# Side-chain substitutions in a nanobody against a Turicibacter HTH-like domain

A surface that mixes aromatic and aliphatic side chains with polar groups asks two things of a binder: cover the nonpolar parts, and leave no buried polar group without a partner. The site considered here is such a surface, formed by helices and a loop in an HTH-like domain-containing protein from Turicibacter, of which the sequence may represent one domain. All structures and changes in binding described here are computed, and none is measured.

Target: MEELRLGKALRELYNQAAQAQDRVIMLYLFGVKHGKMIVEKQLSLSYILCYAQLPESYRSEIEKGIKLGQYVKAIER

Starting nanobody (VHH): DVQLVESGGGLVQAGGSLRLSCAASGFTVSDYIMYWGRQAPGKGREWVSGISARRGYTAYASSVKGRFTISRDNAKNTLYLQMNNLKPEDTALYYCVKITYGDDDDDDDDDIEDYWGQGTQVTVSS

Predicted starting complex, target first:
Amino acid sequence: MEELRLGKALRELYNQAAQAQDRVIMLYLFGVKHGKMIVEKQLSLSYILCYAQLPESYRSEIEKGIKLGQYVKAIER
Amino acid sequence: DVQLVESGGGLVQAGGSLRLSCAASGFTVSDYIMYWGRQAPGKGREWVSGISARRGYTAYASSVKGRFTISRDNAKNTLYLQMNNLKPEDTALYYCVKITYGDDDDDDDDDIEDYWGQGTQVTVSS
């Protein structure tokens, strides 16, 4: 299921943050990278967050990243 | 051996309440991500509510938020779904699922494996 794969991707991004201040940025980055698919396929952010083992309250930050992704793209390295 | 047994379903009038139980054996419920799903006749499966491992963060589909509450009782090794203000559109076979979170080891195949109960029927009459 797409939500399971995205939940794993979210957890991996979240864990890559070396400092607490980078964790919110990783939530935004997740929204930028995956927001188009989430919206187009009507995927559940709640399910994605649950699989990522993150609180529902992080939904608002991911939604901000989804909006930001309408204007920017993630740099691939 | 992993086993999940759902119970507590039944026939209830709209506006009523039910509490579903998922008795687990072969593993400790708090060590895994668990969720309730449902399937209405002739429709695909829908994720309803989940609870994360250890910390127990809860999450809900928008269609049930505010009406349903997921919980677990670690002493009884049981997952629950309290369903309030039931509607006819909640009619479905409800099942619990255990997810193996595969990010903790080298084995990637385990991150998508889930174990399913047989389900308990909930029927909501108008």

Numbering runs sequentially along each chain and follows no antibody scheme. In the starting model, the binder's framework Trp47 lies against target Ser46, Tyr47 and Cys50. From CDR1, Ile33 contacts target Tyr51 and Gln53. In CDR2, Ser52 and Ala53 meet target Gln53, Tyr57 covers target Gln53, Leu54 and Pro55, and Ala59 rests on target Ser46. From CDR3, Ile99 and Tyr101 reach target Tyr51, and Tyr101 also meets target Arg11.

Each trial makes its substitutions in the binder that is the running best, initially the starting design.

## Trial 1: Tyr57→Gln + Ala59→Pro

The Tyr57→Gln + Ala59→Pro variant's affinity is estimated to be far lower than that of the running best. Glutamine removes the ring covering target Gln53, Leu54 and Pro55, while proline constrains the backbone beside target Ser46. No reliable pose emerges, and either substitution could be responsible.

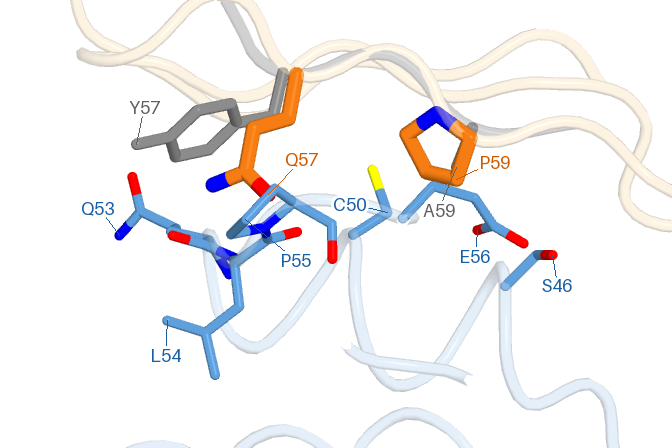
Tyr57→Gln + Ala59→Pro laid onto the earlier pose near target Ser46, Gln53, Leu54 and Pro55, with old side chains gray, new ones orange and target residues blue. Here and below, any dashes link polar atoms that lie close in one sampled model; a bond that most other predictions lack is treated as absent in the text.

## Trial 2: Tyr57→Thr

For the Tyr57→Thr variant, the predicted strength of binding shrinks sharply. The complex cannot be modelled with confidence. A short, branched side chain probably cannot span target Gln53, Leu54 and Pro55 as tyrosine does.

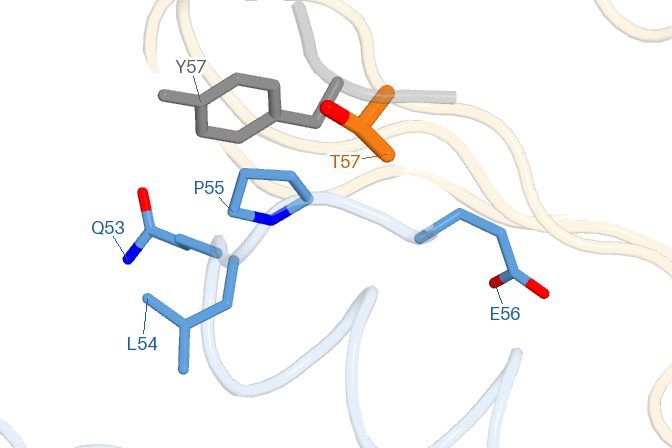
Tyr57→Thr with target Gln53, Leu54, Pro55 and Glu56.

## Trial 3: Tyr57→Arg

Tyr57→Arg is flagged as probably binding far more loosely than the running best. Its placement on the target is again uncertain. Arginine has ample reach but is flexible and charged, which suggests that the target loop favors a ring over length alone.

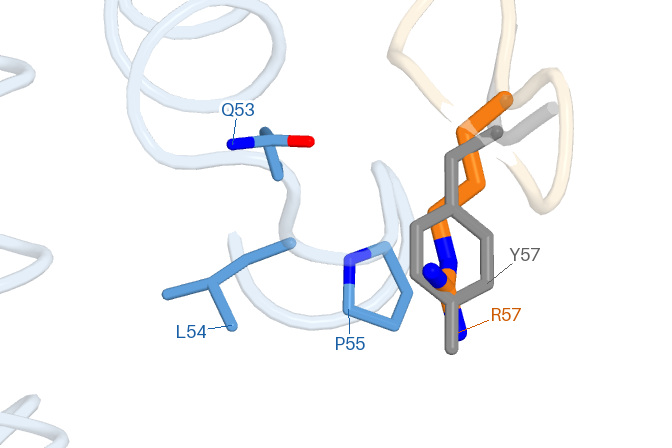
Tyr57→Arg with target Gln53, Leu54 and Pro55.

## Trial 4: Thr58→Ser + Asp103→Tyr

In the binder, Thr58→Ser + Asp103→Tyr weakens predicted binding. Serine, like threonine, only grazes target Glu56. Tyr103 brushes target Lys8 and Gln53, where aspartate had no lasting contact, and binder Ile112 gains packing on target Leu4. These contacts do not explain the loss.

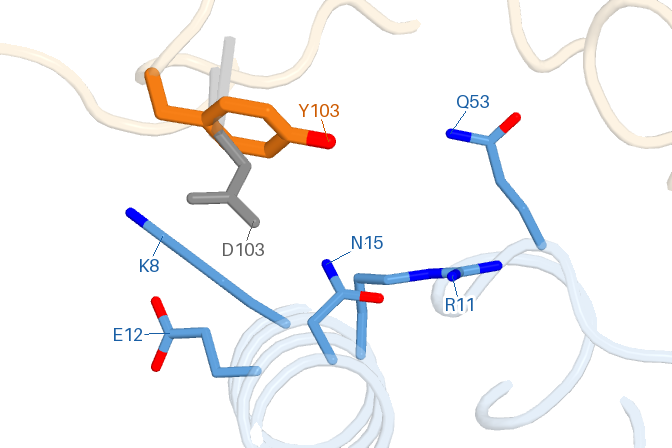
Asp103→Tyr with target Lys8, Arg11, Glu12, Asn15 and Gln53.

## Trial 5: Tyr35→Trp

When Tyr35→Trp is introduced into the running best, modelled binding is weakened. The CDR1 tyrosine makes only slight contact with target Tyr47, and tryptophan yields no dependable pose. The larger, rigid indole may be hard to accommodate here.

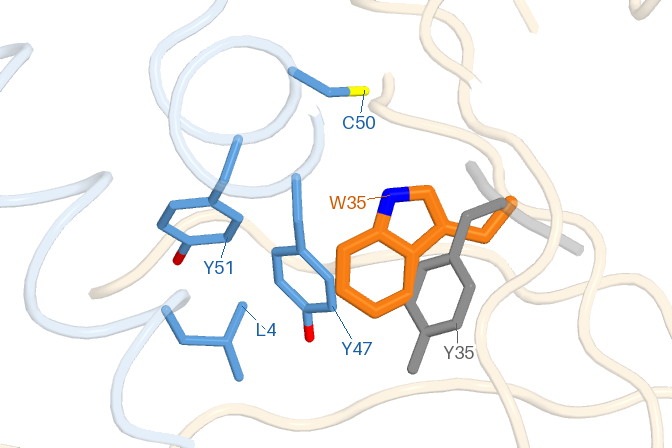
Tyr35→Trp with target Leu4, Tyr47, Cys50 and Tyr51.

## Trial 6: Tyr57→Met + Thr58→Tyr

Tyr57→Met + Thr58→Tyr is expected to weaken the complex greatly. The pair removes the ring from the target loop and adds bulk near target Glu56, leaving the pose unresolved. The result fits a need for a ring at 57, although Tyr58 may contribute.

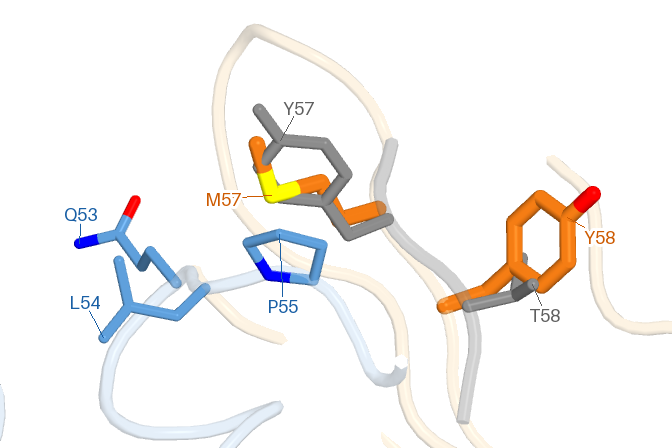
Tyr57→Met + Thr58→Tyr with target Gln53, Leu54 and Pro55.

## Trial 7: Tyr35→Phe + Tyr57→His

The affinity of the Tyr35→Phe + Tyr57→His variant is estimated to fall below that of the running best. His57 keeps target Leu54 and Pro55 but loses Gln53, and Phe35 packs against target Tyr51. The binder shifts: its Trp47 leaves target Ser46 and hydrogen-bonds to target Tyr51, and its Ile112 reaches target Leu4 and Lys8. Binder Ile99 and Tyr101 both lose target Tyr51. A smaller ring may partly replace Tyr57, but the two substitutions cannot be judged separately.

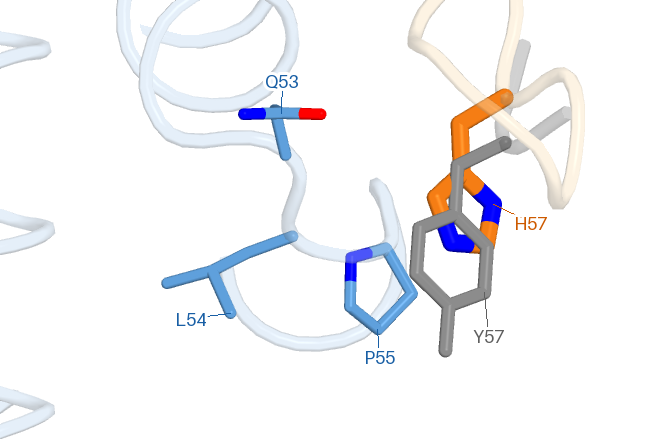
Tyr57→His with target Gln53, Leu54 and Pro55.

## Trial 8: Ser52→Asp + Asp111→Asn

With Ser52→Asp + Asp111→Asn, computed binding strength drops steeply. Ser52 sits against target Gln53, whereas Asp111 in CDR3 has no persistent contact. The variant has no trustworthy pose. The cost of burying a carboxylate at 52 is a plausible cause, though it is not isolated.

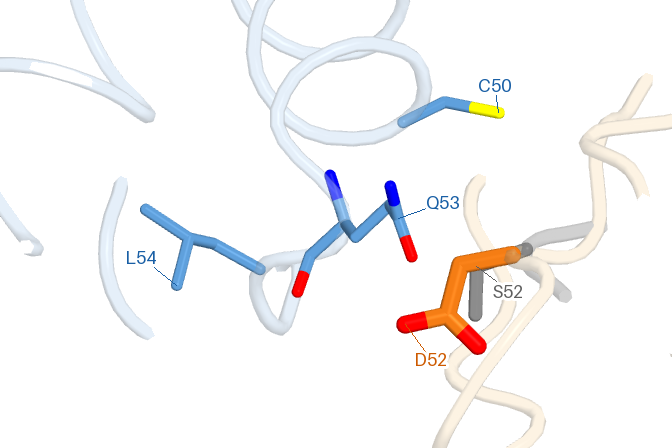
Ser52→Asp with target Cys50, Gln53 and Leu54.

## Trial 9: Ala59→His + Asp105→Pro

Ala59→His + Asp105→Pro probably binds more tightly than the running best, according to the prediction. Alanine touches only target Ser46. Histidine keeps that contact, extends to target Leu49, Cys50 and Glu56, and hydrogen-bonds to the backbone of target Leu54. An imidazole can both pack and satisfy polar groups, which seems to suit this junction of helix and loop. Position 105 makes no stable contact before or after, so the contacts point to His59, without excluding an effect of proline on CDR3. Both substitutions are carried forward.

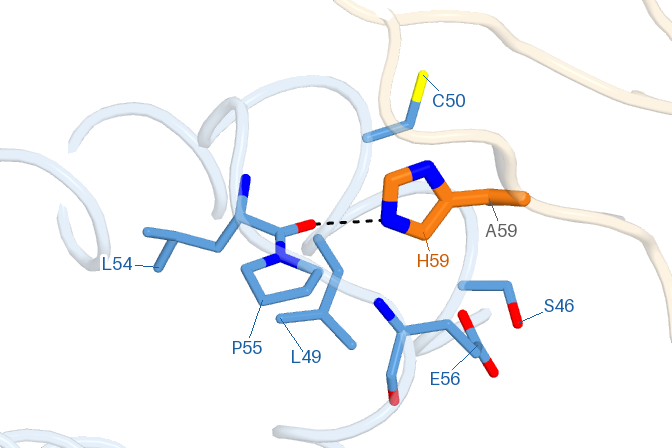
Ala59→His with target Ser46, Leu49, Cys50, Leu54, Pro55 and Glu56.

## Trial 10: Tyr35→Met

In the binder's CDR1, Tyr35→Met strengthens predicted binding. Tyrosine in the running best packs against target Tyr47, while methionine also reaches target Cys50 and Tyr51. A slim, flexible, nonpolar chain presumably fits this helical surface better than rigid rings do. The gain comes even though binder Tyr60 loses a backbone hydrogen bond to target Ser46 and binder Tyr101 loosens from target Tyr51. Met35 is carried forward.

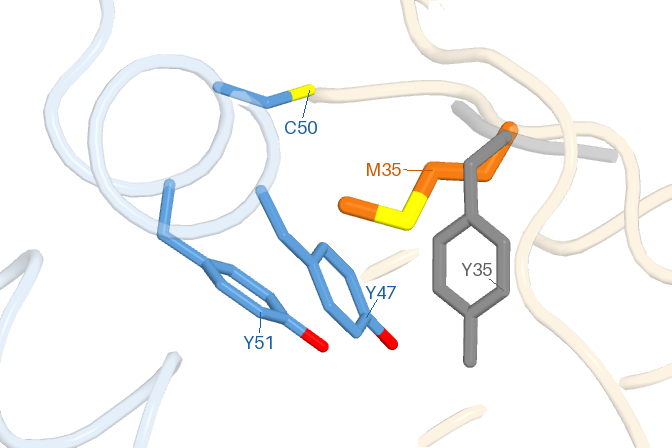
Tyr35→Met with target Tyr47, Cys50 and Tyr51.

## Trial 11: Tyr101→Gly

When Tyr101→Gly is introduced, modelled binding is left essentially unchanged. By now the tyrosine only skims target Lys8, Tyr51 and Gln53, and glycine has no lasting contact. The ring apparently contributes little, and the running best stands.

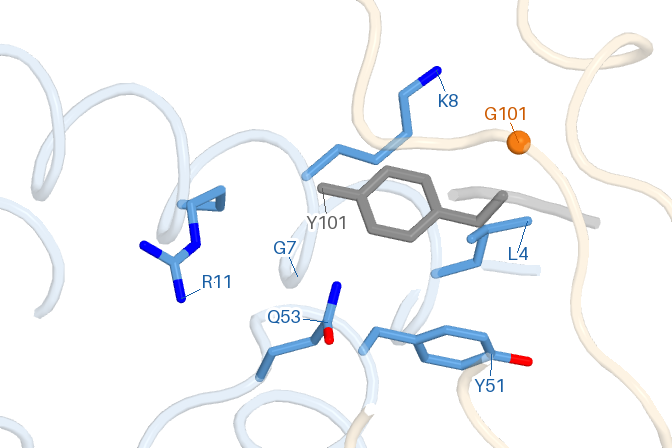
Tyr101→Gly with target Lys8, Arg11, Tyr51 and Gln53.

## Trial 12: Gly50→Tyr + Asp107→Glu

Gly50→Tyr + Asp107→Glu is expected to weaken the complex severely. Binder Gly50 lightly touches target Cys50, while Asp107 has no regular partner. No convincing pose is found. A ring in place of glycine may collide with the target helix, but the pair leaves this unproven.

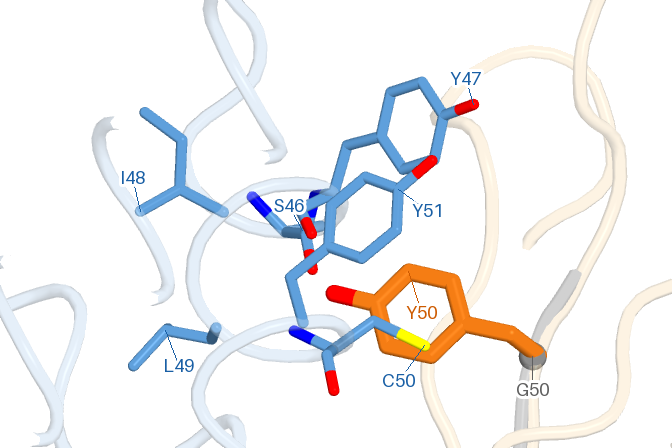
Gly50→Tyr laid onto the earlier pose, with target Ser46, Tyr47, Leu49, Cys50 and Tyr51.

## Trial 13: Tyr101→Lys

The Tyr101→Lys variant's affinity is estimated to be close to that of the running best. Lysine gives up the faint contacts with target Lys8, Tyr51 and Gln53 and forms no stable ones. As with glycine, the position appears tolerant, and the substitution is not kept.

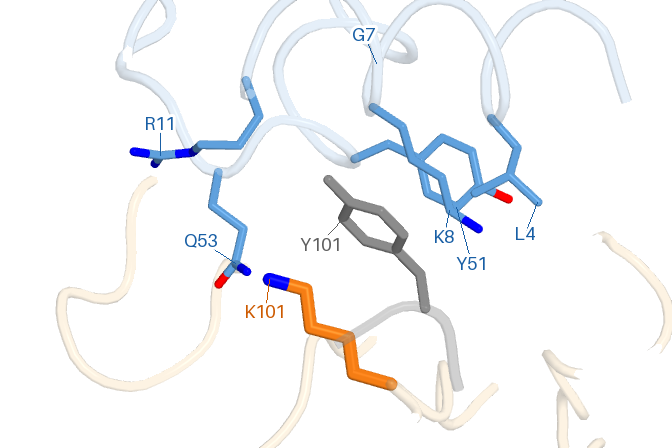
Tyr101→Lys with target Lys8, Arg11, Tyr51 and Gln53.

## Trial 14: His59→Ala

For the His59→Ala variant, predicted binding strength falls a long way. In the running best, histidine packs against target Leu49, Cys50, Pro55 and Glu56, and hydrogen-bonds to Glu56 and the Leu54 backbone. Alanine meets target Ser46, Tyr47 and Cys50 in a displaced pose. Binder Met35 and Trp47 lose target Cys50, and Trp47 trades target Ser46 for Met1. New backbone hydrogen bonds from binder Trp47 and Val48 to target Tyr47 do not compensate. Because Pro105 is still present, this reversal isolates the importance of His59.

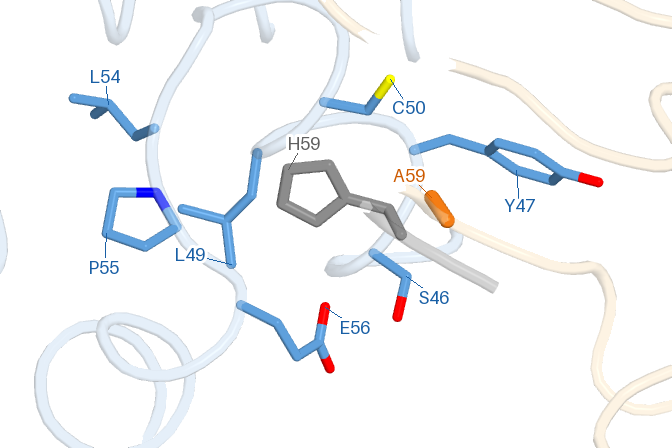
His59→Ala with target Ser46, Tyr47, Leu49, Cys50, Leu54, Pro55 and Glu56.

## Trial 15: Ile99→Leu

Ile99→Leu is probably indistinguishable from the running best in computed binding. Both isomers pack against target Tyr51, and binder Tyr101 regains its packing there to no evident benefit. Branching seems unimportant here, and Ile99 stays.

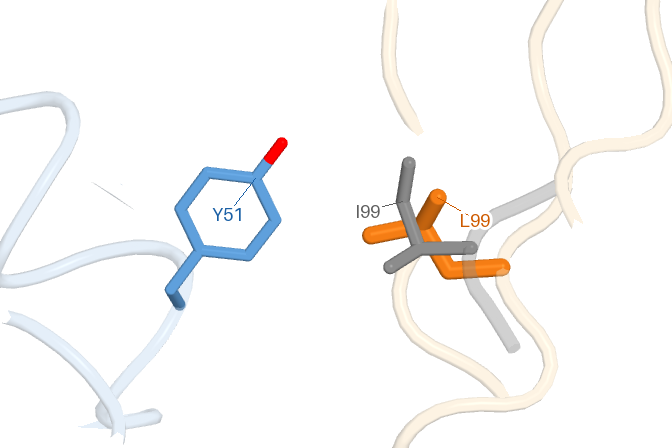
Ile99→Leu with target Tyr51.

## Trial 16: Ser52→Asn + Asp108→Ser

In the binder, Ser52→Asn + Asp108→Ser weakens modelled binding. Asparagine retains target Gln53 and adds a hydrogen bond to the backbone of target Cys50, but binder Tyr57 loses its hold on Gln53. Position 108 has no steady partner either way. Like aspartate, asparagine may be too large at 52, although neither is tested alone.

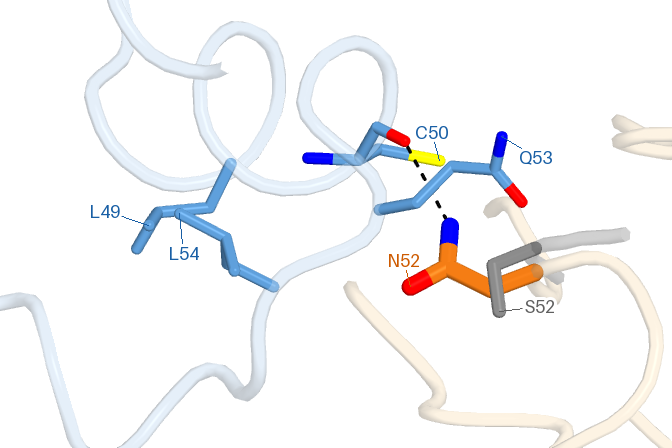
Ser52→Asn with target Leu49, Cys50, Gln53 and Leu54.

## Trial 17: His59→Ser

When His59→Ser is introduced, predicted binding is greatly weakened. Serine loses the hydrogen bonds to target Leu54 and Glu56 and settles, like alanine, against target Ser46, Tyr47 and Cys50. The pose moves, and binder Met35 and Trp47 again lose target Cys50. New contacts, including binder Ile99 with target Leu4 and binder Asp111 with target Lys8, do not offset this. Polarity without histidine's reach appears insufficient.

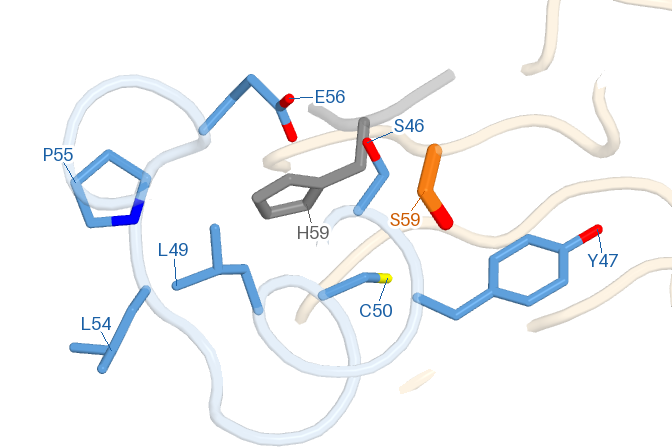
His59→Ser with target Ser46, Tyr47, Leu49, Cys50, Leu54, Pro55 and Glu56.

## Trial 18: Ile33→Leu

Ile33→Leu is expected to strengthen the complex. Leucine keeps isoleucine's contacts with target Tyr51 and Gln53 and adds target Cys50, although binder Ile99 no longer packs on Tyr51. Moving the branch away from the backbone probably lets the same nonpolar volume fit the helix more closely. Leu33 is carried forward.

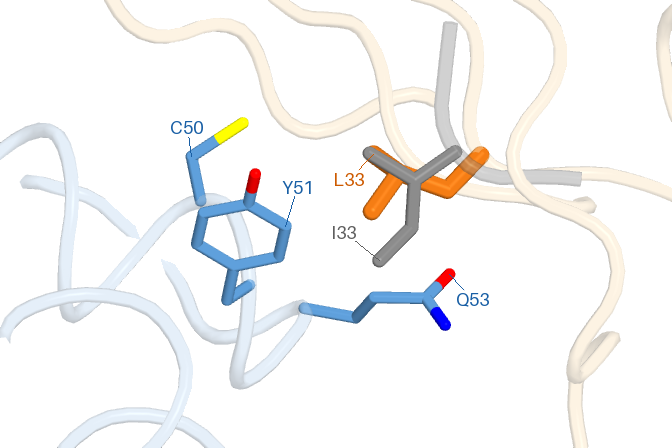
Ile33→Leu with target Cys50, Tyr51 and Gln53.

## Trial 19: Asp103→Tyr

The Asp103→Tyr variant's affinity is estimated to be about that of the running best. Neither side chain holds a contact with the target, and the substitution is not kept. This hints that Thr58→Ser caused the loss in trial 4, though the binder has changed since then.

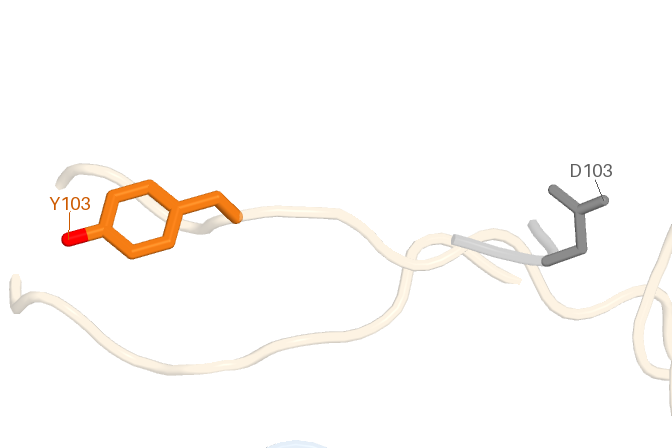
Asp103→Tyr with the old binder laid onto the new pose and no target residue near enough to be drawn.

## The resulting design

The overall best carries Ile33→Leu + Tyr35→Met + Ala59→His + Asp105→Pro. It is predicted to bind far better than the starting design, and its interface is modelled with confidence.

Final nanobody: DVQLVESGGGLVQAGGSLRLSCAASGFTVSDYLMMWGRQAPGKGREWVSGISARRGYTHYASSVKGRFTISRDNAKNTLYLQMNNLKPEDTALYYCVKITYGDDPDDDDDDIEDYWGQGTQVTVSS

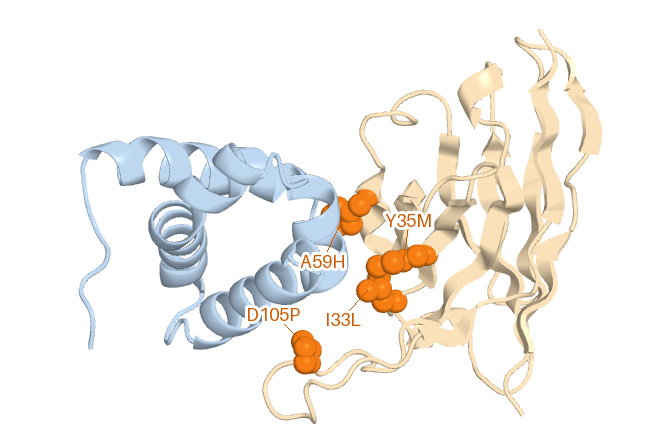
The whole final complex, with the target pale blue, the binder pale orange and the side chains that differ from the start as orange spheres.

## What the target wants from a binder

The predictions favor close nonpolar packing around target Tyr47, Cys50 and Tyr51, supplied by leucine at binder position 33, flexible methionine at 35 and the framework Trp47. At the target loop they favor tyrosine at 57, lying across Gln53, Leu54 and Pro55, and histidine at 59, combining packing with hydrogen bonds to Glu56 and the Leu54 backbone. In the final model, binder Ser52 and the Ala53 backbone hold target Gln53, and binder Lys65 forms a salt bridge with target Glu56.

CDR3 appears less demanding. Binder Tyr101 hydrogen-bonds to the target Tyr51 backbone and binder Ile112 packs on target Leu4, but the individual substitutions tried at 99, 101 and 103 leave predicted binding about the same.

The predictions argue against replacing Tyr57, shrinking His59 or placing tryptophan at 35. They also disfavor enlarging binder Gly50 or Ser52, though that evidence comes only from paired substitutions.